An arginine in a loop of a metal-binding protein from Rhodobacterales is the most distinctive residue of this site, offering both a positive charge and a long flank to pack against. The binder is an antibody Fv. Binding is judged here by scoring the interfaces of predicted structures, so structures and outcomes alike are computed, not measured.

Target: MWTDQTHFYAATDCKYLGRPCPAAERMIAKLAEAMTKAKPLTQEDFEITGTTALDGCPRNCPAQFAASHDRIRLYCGVGEEAPREGLDRFADAILSRDGTGFAASKLDTRPCALMEALPKTAAARQAEQMLAL

Starting antibody: VH: QVQLQQWGAGLLKPSETLSLTCAVYGGSFSGYIWSWIRQPPGKGLEWIGEIIQSGTTFYNPSLKSRVTISVDTSKNQFSLKLSSVTAADTAVYYCARMIVDIDIKSYDNWGQGTLVTVSS VL: DVVMTQSPLSLPVTPGEPASISCRSSQSLSSYFGPNLFDWYLQKPGQSPQLLIYLVSNRASGVPDRFSGSGSGTDFTLKISRVEAEDVGVYYCMQRGRYSDTFGQGTKVEIK

In silico complex, binder last:
């Protein structure tokens, strides 16, 4: 986990590298910068999605991304054919503190790595709510 | 059968820059991780850092400010530069290949080693 | 960073007898996505290191079955069931972590 001026970041290791992927870290940082610049020019529900190749991975993994003003996710090792709904449930299970299980049988291809960026305003609000308890 | 051959200057003065090159023969350069590992005389192994064909690197945090690893894909070579050397950098320097697979991430081939001595 | 601590650092052995080397990590090596990325390497006198055991317990190609590895979490062990003269050298454990690879200090195995 790390931060910059606008976002909190979380990353899994890459199954192939045994480390967080630097290309994926650069990509999610670029997406976070793009969303920050787009915020005054776009509506609240603005979202970008796509697929890219992770230059800097020894396997040249594809990656699917989805970026909104609330959340940015990057799914490494999966292409455009992977259903986003299943990927989001996979990410929710892994990043959830509840540790609720996710049936991997619902994914044809599992991501080899996952990254998430959350705006600091959303994370700060969650922390304030926890402190009030 | 992959073979790694390494070369570079073996005697340096303090404050100079260590520079070593490793050439890869008999195998693919892509699809692997290429590393530098050193061994001070009579001591253990220390990982310096790694690079892949695209130029992506990881460095040992204790050395990161002084280390540069580079790749020349046209020659199937990668290199190490370590700046501002001192006597503590005296060691045998190895290049090595790491297999990168779901189950295996291991150094399966090593260069012959190059002794680098930093004089007082 | 993870620190790998080997014991003993020097292991004189009689040929034909068993030997055991311990390696302890400062942090658990278990991870959510992956197995323990833990290897053993052997450096014979005057040679470069060579892979002996990968993923805790798997013998590399050409490694005799008298070598076995085990362990999990923070504690790992290499065993040689019957030491032979060709087994002399320095044994290193290694882990691949999130940001660096880390070796143990080495265990020198020699014939007494």
């Amino acid at each position: 986990m790390w931060t910059d001026q606008t976002h909190f970041y979380a990353a899994t290791d890459c199954k192939y590298l045994g480390r967080p992927c630097p290309a994926a870290e650069r990509m999610i940082a670029k997406l976070a910068e793009a969303m920050t610049k787009a915020k005054p020019l776009t509506q609240e529900d603005f979202e970008i999605t796509g697929t890219t190749a992770l230059d800097g991975c020894p396997r040249n993994c594809p990656a699917q991304f989805a970026a909104s003003h609330d959340r940015i996710r990057l799914y490494c090792g999966v292409g455009e054919e992977a259903p986003r709904e299943g990927l989001d449930r996979f990410a929710d299970a892994i990043l959830s503190r509840d540790g609720t299980g996710f049936a991997a049988s619902k994914l044809d291809t599992r991501p080899c790595a996952l990254m998430e960026a959350l705006p600091k305003t959303a994370a700060a609000r969650q922390a304030e709510q926890m402190l009030a308890l | 059968q992959v073979q790694l051959q390494q070369w570079g200057a073996g005697l340096l003065k303090p404050s100079e820059t260590l520079s070593l090159t490793c050439a890869v023969y008999g195998g693919s350069f892509s699809g692997y991780i290429w590393s530098w590992i050193r061994q001070p005389p009579g001591k253990g192994l220390e990982w310096i850092g790694e690079i892949i064909q695209s130029g992506t690197t990881f460095y040992n945090p204790s050395l990161k400010s002084r280390v540069t690893i580079s790749v020349d894909t046209s020659k199937n070579q990668f290199s190490l530069k370590l700046s501002s050397v001192t006597a503590a950098d005296t060691a045998v320097y190895y290049c090595a290949r790491m297999i990168v697979d779901i189950d295996i991430k291991s150094y399966d081939n090593w260069g012959q080693g190059t002794l680098v001595t930093v004089s007082s | 960073d993870v620190v790998m601590t080997q014991s003993p650092l020097s292991l004189p052995v009689t040929p034909g007898e068993p030997a055991s080397i311990s390696c302890r990590s400062s942090q658990s090596l278990s991870s959510y996505f992956g197995p323990n990325l833990f290897d053993w390497y052997l450096q014979k006198p005057g040679q470069s290191p060579q892979l002996l055991i990968y993923l805790v317990s798997n013998r590399a190609s050409g490694v005799p079955d008298r070598f076995s590895g085990s362990g999990s979490g923070t504690d790992f062990t290499l065993k040689i069931s019957r030491v032979e003269a060709e087994d002399v050298g320095v044994y290193y454990c290694m882990q691949r972590g999130r940001y660096s690879d880390t070796f143990g200090q080495g265990t020198k195995v020699e014939i007494k």

Numbering runs sequentially along each chain. H: and L: mark the antibody's heavy and light chains, and unprefixed residues belong to the target. The arginine, R19, initially forms salt bridges with H:E50 and L:D101 and lies against H:W47 and H:F58. Each design is built on the current lead and compared with it.

The first design, H:V100T/H:D101E, alters CDR-H3, where the valine grazes Y16 and R59 and the aspartate grazes K15. Predicted affinity is essentially unchanged, and the starting antibody stays the lead. In a different pose, the threonine brushes K15 and the glutamate finds no steady partner, suggesting that the original contacts contribute little.

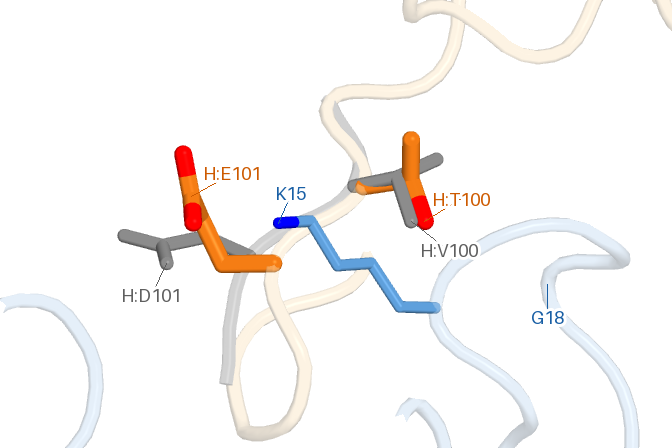
H:V100T/H:D101E near K15 and G18, with the old binder laid onto the new pose; old side chains are gray, new ones orange and target residues blue. Each close-up shows one of several predicted models, with close polar atoms joined by dashes; the text goes by what most predictions agree on, which may be fewer bonds.

L:R96S/L:R98Y/L:Y99G rewrites CDR-L3. L:R96 hydrogen-bonds to the L17 backbone and lies against R19 despite their like charges. L:R98 bonds to the A11 backbone, pairs with D13 and rests on P20, while L:Y99 only skims R19. The set is predicted to weaken binding. No reliable pose emerges, plausibly because both arginine anchors are gone.

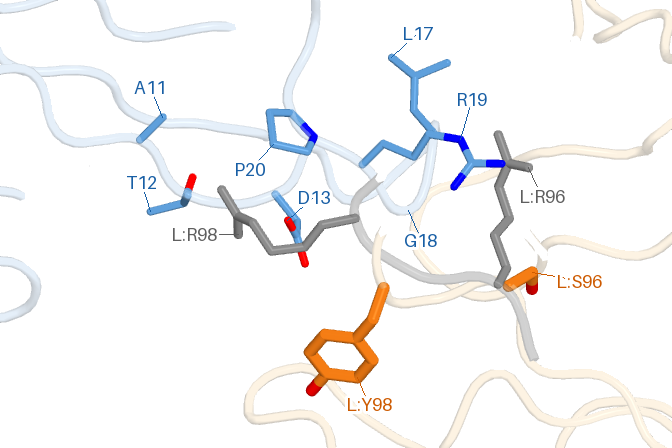
L:R98Y and L:R96S laid onto the earlier pose, beside A11, D13, L17 and R19.

L:F33K/L:G97N replaces a CDR-L1 ring lying on T12 and F90 and a glycine whose backbone bonds to R19. Predicted affinity decreases. The asparagine keeps that bond, but the lysine moves to I94, L:Y32 loses I94, and L:S100 loses its backbone bond to R19. A positive charge may be unwelcome near R110, though the asparagine could also be responsible.

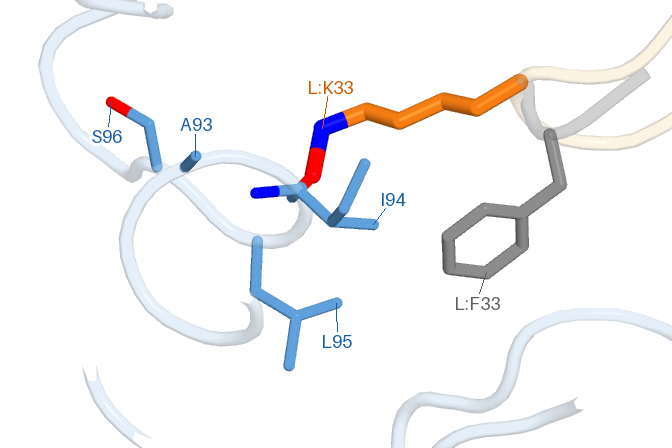
L:F33K near I94, with the old binder laid onto the new pose.

H:F58L/L:Y99M removes the CDR-H2 ring covering R19 and P22, along with the tyrosine at the edge of R19. The design is far inferior by the score. It cannot be placed with confidence, so contacts offer no explanation.

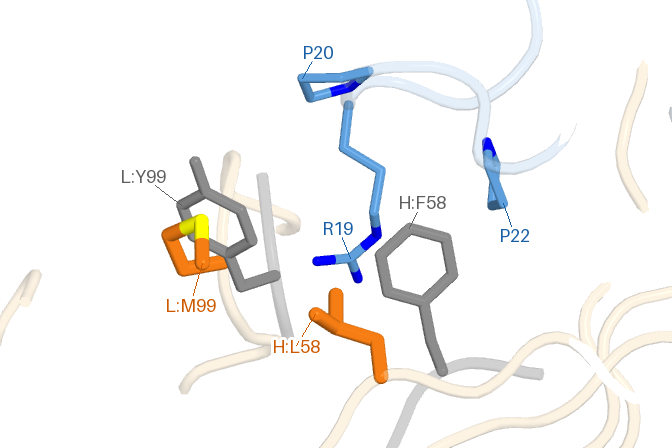
H:F58L/L:Y99M with R19, P20 and P22.

H:F58P/L:R96H/L:R98I/L:Y99R changes the same two aromatics and the arginines that hold L17, A11 and D13. Predicted affinity falls steeply. Again there is no dependable pose, probably because so much of the grip around R19 is disturbed at once.

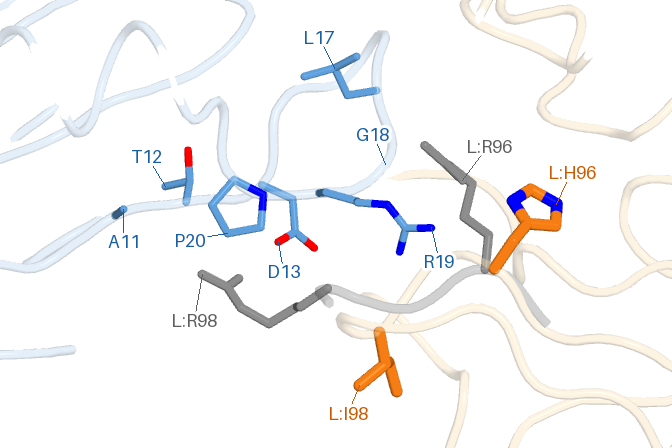
L:R98I and L:R96H laid onto the earlier pose, near A11, D13, L17 and R19.

H:I102E/L:L29H exchanges a CDR-H3 isoleucine resting on Y16 and a CDR-L1 leucine with no steady contact. The pair is predicted to strengthen binding and becomes the current lead. The glutamate lies against K15 and the histidine brushes D13 and G18, although H:S54 loses its bond to the G56 backbone. Polar side chains may suit this charged stretch better, even without a new salt bridge.

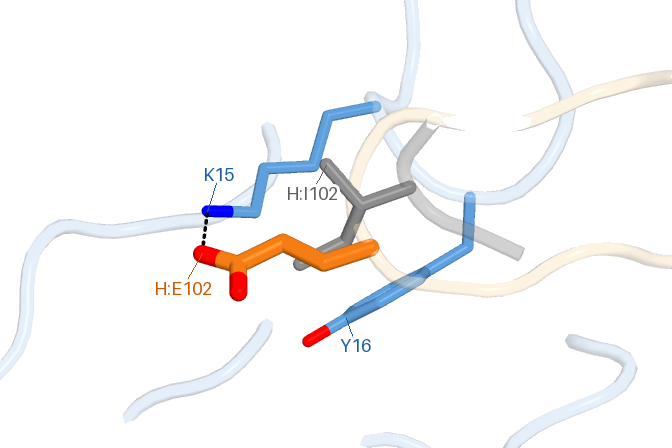
H:I102E beside K15 and Y16.

H:S54D/H:E102I/H:K105V/L:H29L reverses both substitutions, giving up those contacts. It also replaces a serine skimming D55 and G56, and a lysine that bonds to the K15 backbone and lies along Y16, L17 and G18. This design is inferior by the score. None of the new residues engages the target steadily, and the L:S100 bond to R19 disappears. A looser hold on the loop is a likely cause.

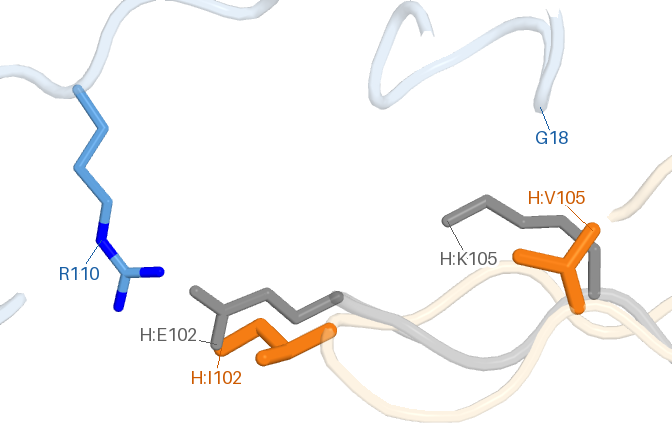
H:K105V and H:E102I with G18 and R110, the old binder laid onto the new pose.

H:F58L/L:R98K revisits the ring over R19 and P22 and the arginine on D13 and P20. Predicted affinity holds level, and the lead is retained. Leucine keeps R19 and lysine keeps P20, while the P22 contact and D13 salt bridge go. New packing by L:Y32 on F90 and A104, and by L:F33 on K15, may compensate. Leucine at H:58 is thus tolerable in this company, so it is unlikely to explain the earlier drop alone.

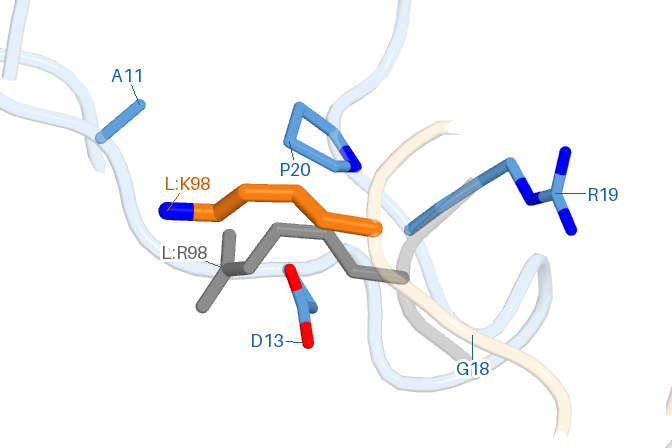
L:R98K among A11, D13, R19 and P20.

H:T56Y/L:S31R/L:R96A alters a CDR-H2 threonine on P22, a CDR-L1 serine just reaching D13, and the arginine bonded to L17. Binding is predicted to weaken. The pose shifts: the tyrosine meets L17 and P58, L:R31 pairs with D13, and the alanine holds nothing. H:K105 leaves K15 and Y16 and comes close to the like-charged R19. The new salt bridge apparently cannot repay this rearrangement.

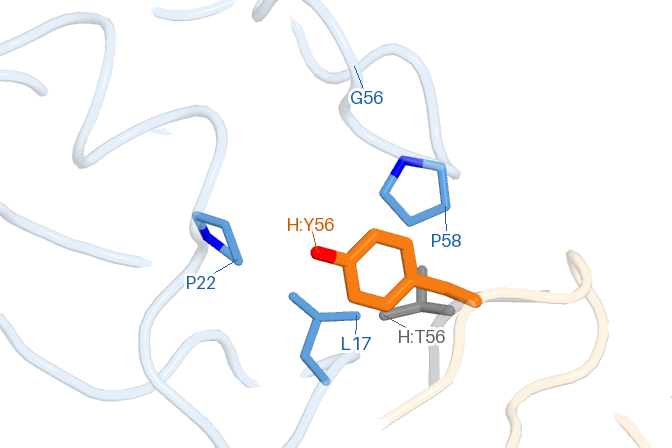
H:T56Y near L17, P22 and P58, with the old binder laid onto the new pose.

L:F33Y/L:R96S adds a hydroxyl to the ring now lying on T12 and C112 and shortens the arginine against L17 and R19. Predicted affinity decreases sharply. No trustworthy pose remains. The recurring loss of L:R96 is suggestive, but the tyrosine cannot be excluded.

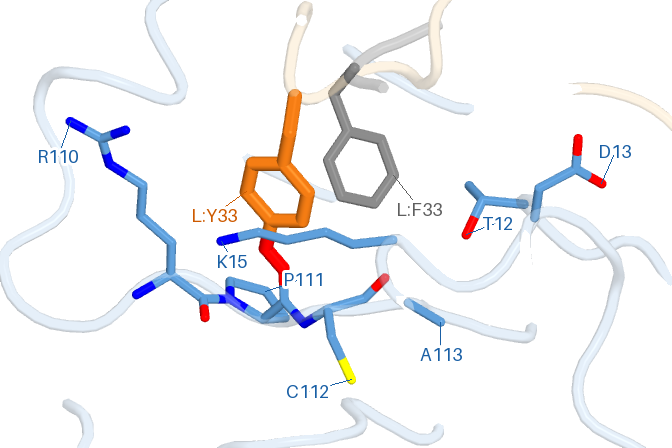
L:F33Y beside T12, R110 and C112.

H:I33S/H:S54D/H:M98F/L:F33D replaces a CDR-H1 isoleucine on L17, the serine near D55 and G56, a CDR-H3 methionine without steady contact, and the ring on T12 and C112. Predicted affinity increases, making this the current lead. H:D54 forms a salt bridge with R26 and packs on G56, while L:D33 pairs with R110. H:S33 and H:F98 only graze L17. Elsewhere, H:G31 bonds backbone to backbone with P58, H:I52 gains P22 and H:V100 gains Y16, as H:K105 releases L17 and G18. Matching the outlying arginines with acids probably helps, although H:D54 found no partner in an earlier combination.

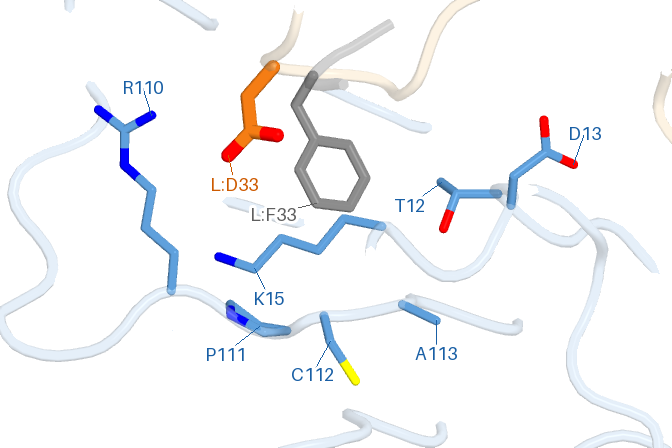
L:F33D with T12, K15, R110 and C112.

L:L37F/L:Y99S enlarges a CDR-L1 leucine on G18 and trims the tyrosine, which now rests on P20. The score scarcely moves, and the lead stands. Phenylalanine reaches K15 as well as G18, while serine merely brushes R19. L:H29 and L:R96 gain packing, but the bonds from H:K105 to K15 and L:R98 to A11 are lost. Gains and losses seem to cancel.

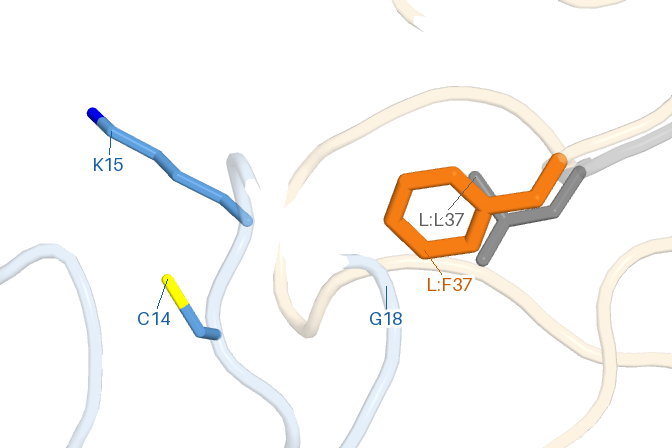
L:L37F next to C14, K15 and G18.

H:I52M/L:H29I/L:S100T changes the CDR-H2 isoleucine touching P22 and P58, the histidine now hydrogen-bonded to D13, and the serine whose backbone holds R19. Binding is predicted to weaken greatly. Threonine preserves the backbone bond, but methionine leaves the prolines for L17 and L:I29 makes no steady contact. The H:G31 and H:K105 bonds also vanish. These losses presumably outweigh a new salt bridge between L:D33 and K15.

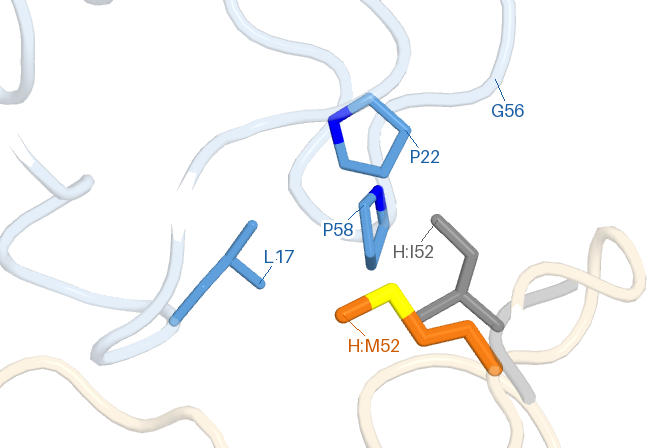
H:I52M among L17, P22, G56 and P58.

H:I52Y/L:D33S/L:R98D alters that same isoleucine on the prolines, the aspartate paired with R110, and the arginine holding A11, D13 and P20. By the score it is much inferior. The pose is too uncertain to read, but removing both salt bridges and setting an acid near D13 would be expected to hurt.

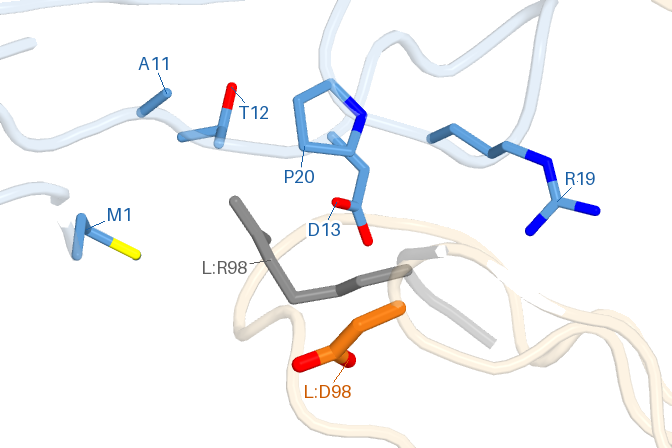
L:R98D laid onto the earlier pose, near A11, D13 and P20.

H:D54L/H:E102K/L:R98M/L:Y99F replaces the partners of R26 and D13, the glutamate now on Y16, and the tyrosine on P20. Predicted affinity drops a long way. Leucine still touches G56, methionine T12 and P20, and phenylalanine P20, but the lysine is unengaged and the heavy chain loses contacts with P58 and R59. Packing alone appears unable to replace the R26 and D13 salt bridges.

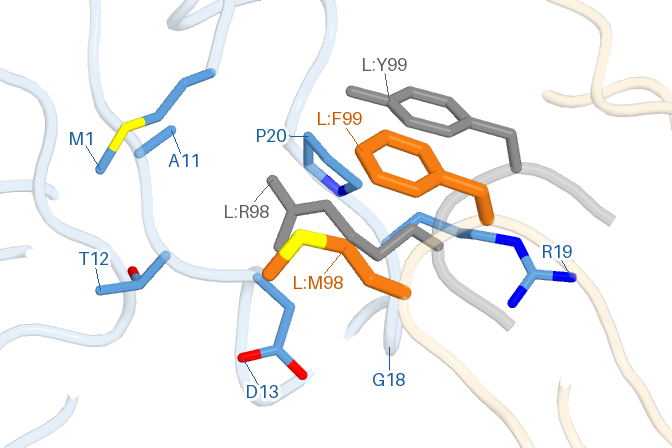
L:R98M and L:Y99F with T12, D13, R19 and P20.

H:T56S/L:L37F/L:G97S changes the threonine on P22, the leucine on G18 and the glycine bonded to R19. The design is superior by the score and takes over as the current lead. H:S56 keeps P22 and adds a hydrogen bond to R26, L:F37 spreads across K15, Y16 and G18, and L:S97 retains the backbone bond. H:W47 and H:E50 pack against R19, while H:K105 and L:S31 let go of K15. Since L:L37F brought no gain alongside L:Y99S, the benefit may depend on the new serines or on keeping L:Y99.

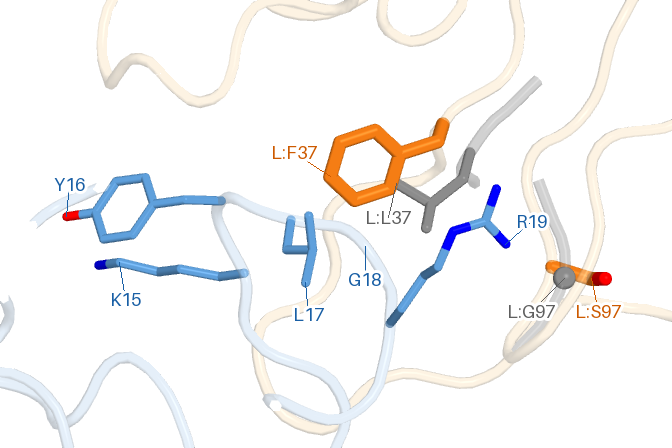
L:L37F and L:G97S along the loop from K15 to R19.

L:D33N/L:R96Y neutralizes the aspartate paired with R110 and the arginine lying along L17, G18 and R19. It is predicted to weaken binding severely. The tyrosine keeps the L17 bond and adds one to R19, and H:K105 regains its bond to K15, but the asparagine has no steady contact. Losing the R110 salt bridge is the most visible explanation, though the arginine may supply something that tyrosine cannot.

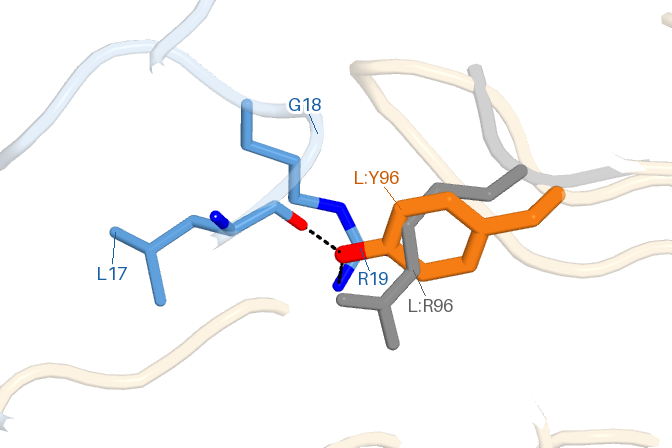
L:R96Y against L17, G18 and R19.

The best design overall carries H:I33S/H:S54D/H:T56S/H:M98F/H:I102E and L:L29H/L:F33D/L:L37F/L:G97S. It has a confidently modelled interface and is far superior to the start by the score.

Final antibody: VH: QVQLQQWGAGLLKPSETLSLTCAVYGGSFSGYSWSWIRQPPGKGLEWIGEIIQDGSTFYNPSLKSRVTISVDTSKNQFSLKLSSVTAADTAVYYCARFIVDEDIKSYDNWGQGTLVTVSS VL: DVVMTQSPLSLPVTPGEPASISCRSSQSHSSYDGPNFFDWYLQKPGQSPQLLIYLVSNRASGVPDRFSGSGSGTDFTLKISRVEAEDVGVYYCMQRSRYSDTFGQGTKVEIK

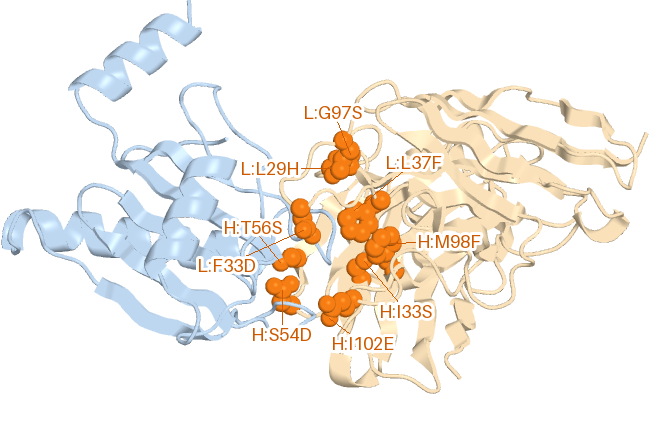
The final complex, with the target pale blue, the binder pale orange and side chains that differ from the start as orange spheres.

The predictions favor a binder that encloses R19, with acids at H:50 and L:101, packing from H:W47 and H:F58, and backbone bonds from L:97 and L:100. They favor arginine at L:96, against the L17 backbone, since every design replacing it scores lower. L:98 suits a positive side chain facing D13 and P20, preferably arginine, with lysine tolerated in one combination. Farther out, they favor aspartates at H:54 and L:33 for R26 and R110, a small hydroxyl side chain at H:56, and isoleucine at H:52 against P22 and P58. Aromatic rings at L:32 and L:37 cover the F90 and I94 patch and the loop around Y16, while polar residues are preferred at H:102 and L:29, specifically glutamate and histidine.

The predictions argue against neutralizing or reversing the paired charges, placing methionine or tyrosine at H:52, and rewriting much of CDR-L3 at once. Because every substitution is tested in company, these preferences remain inferences from combinations.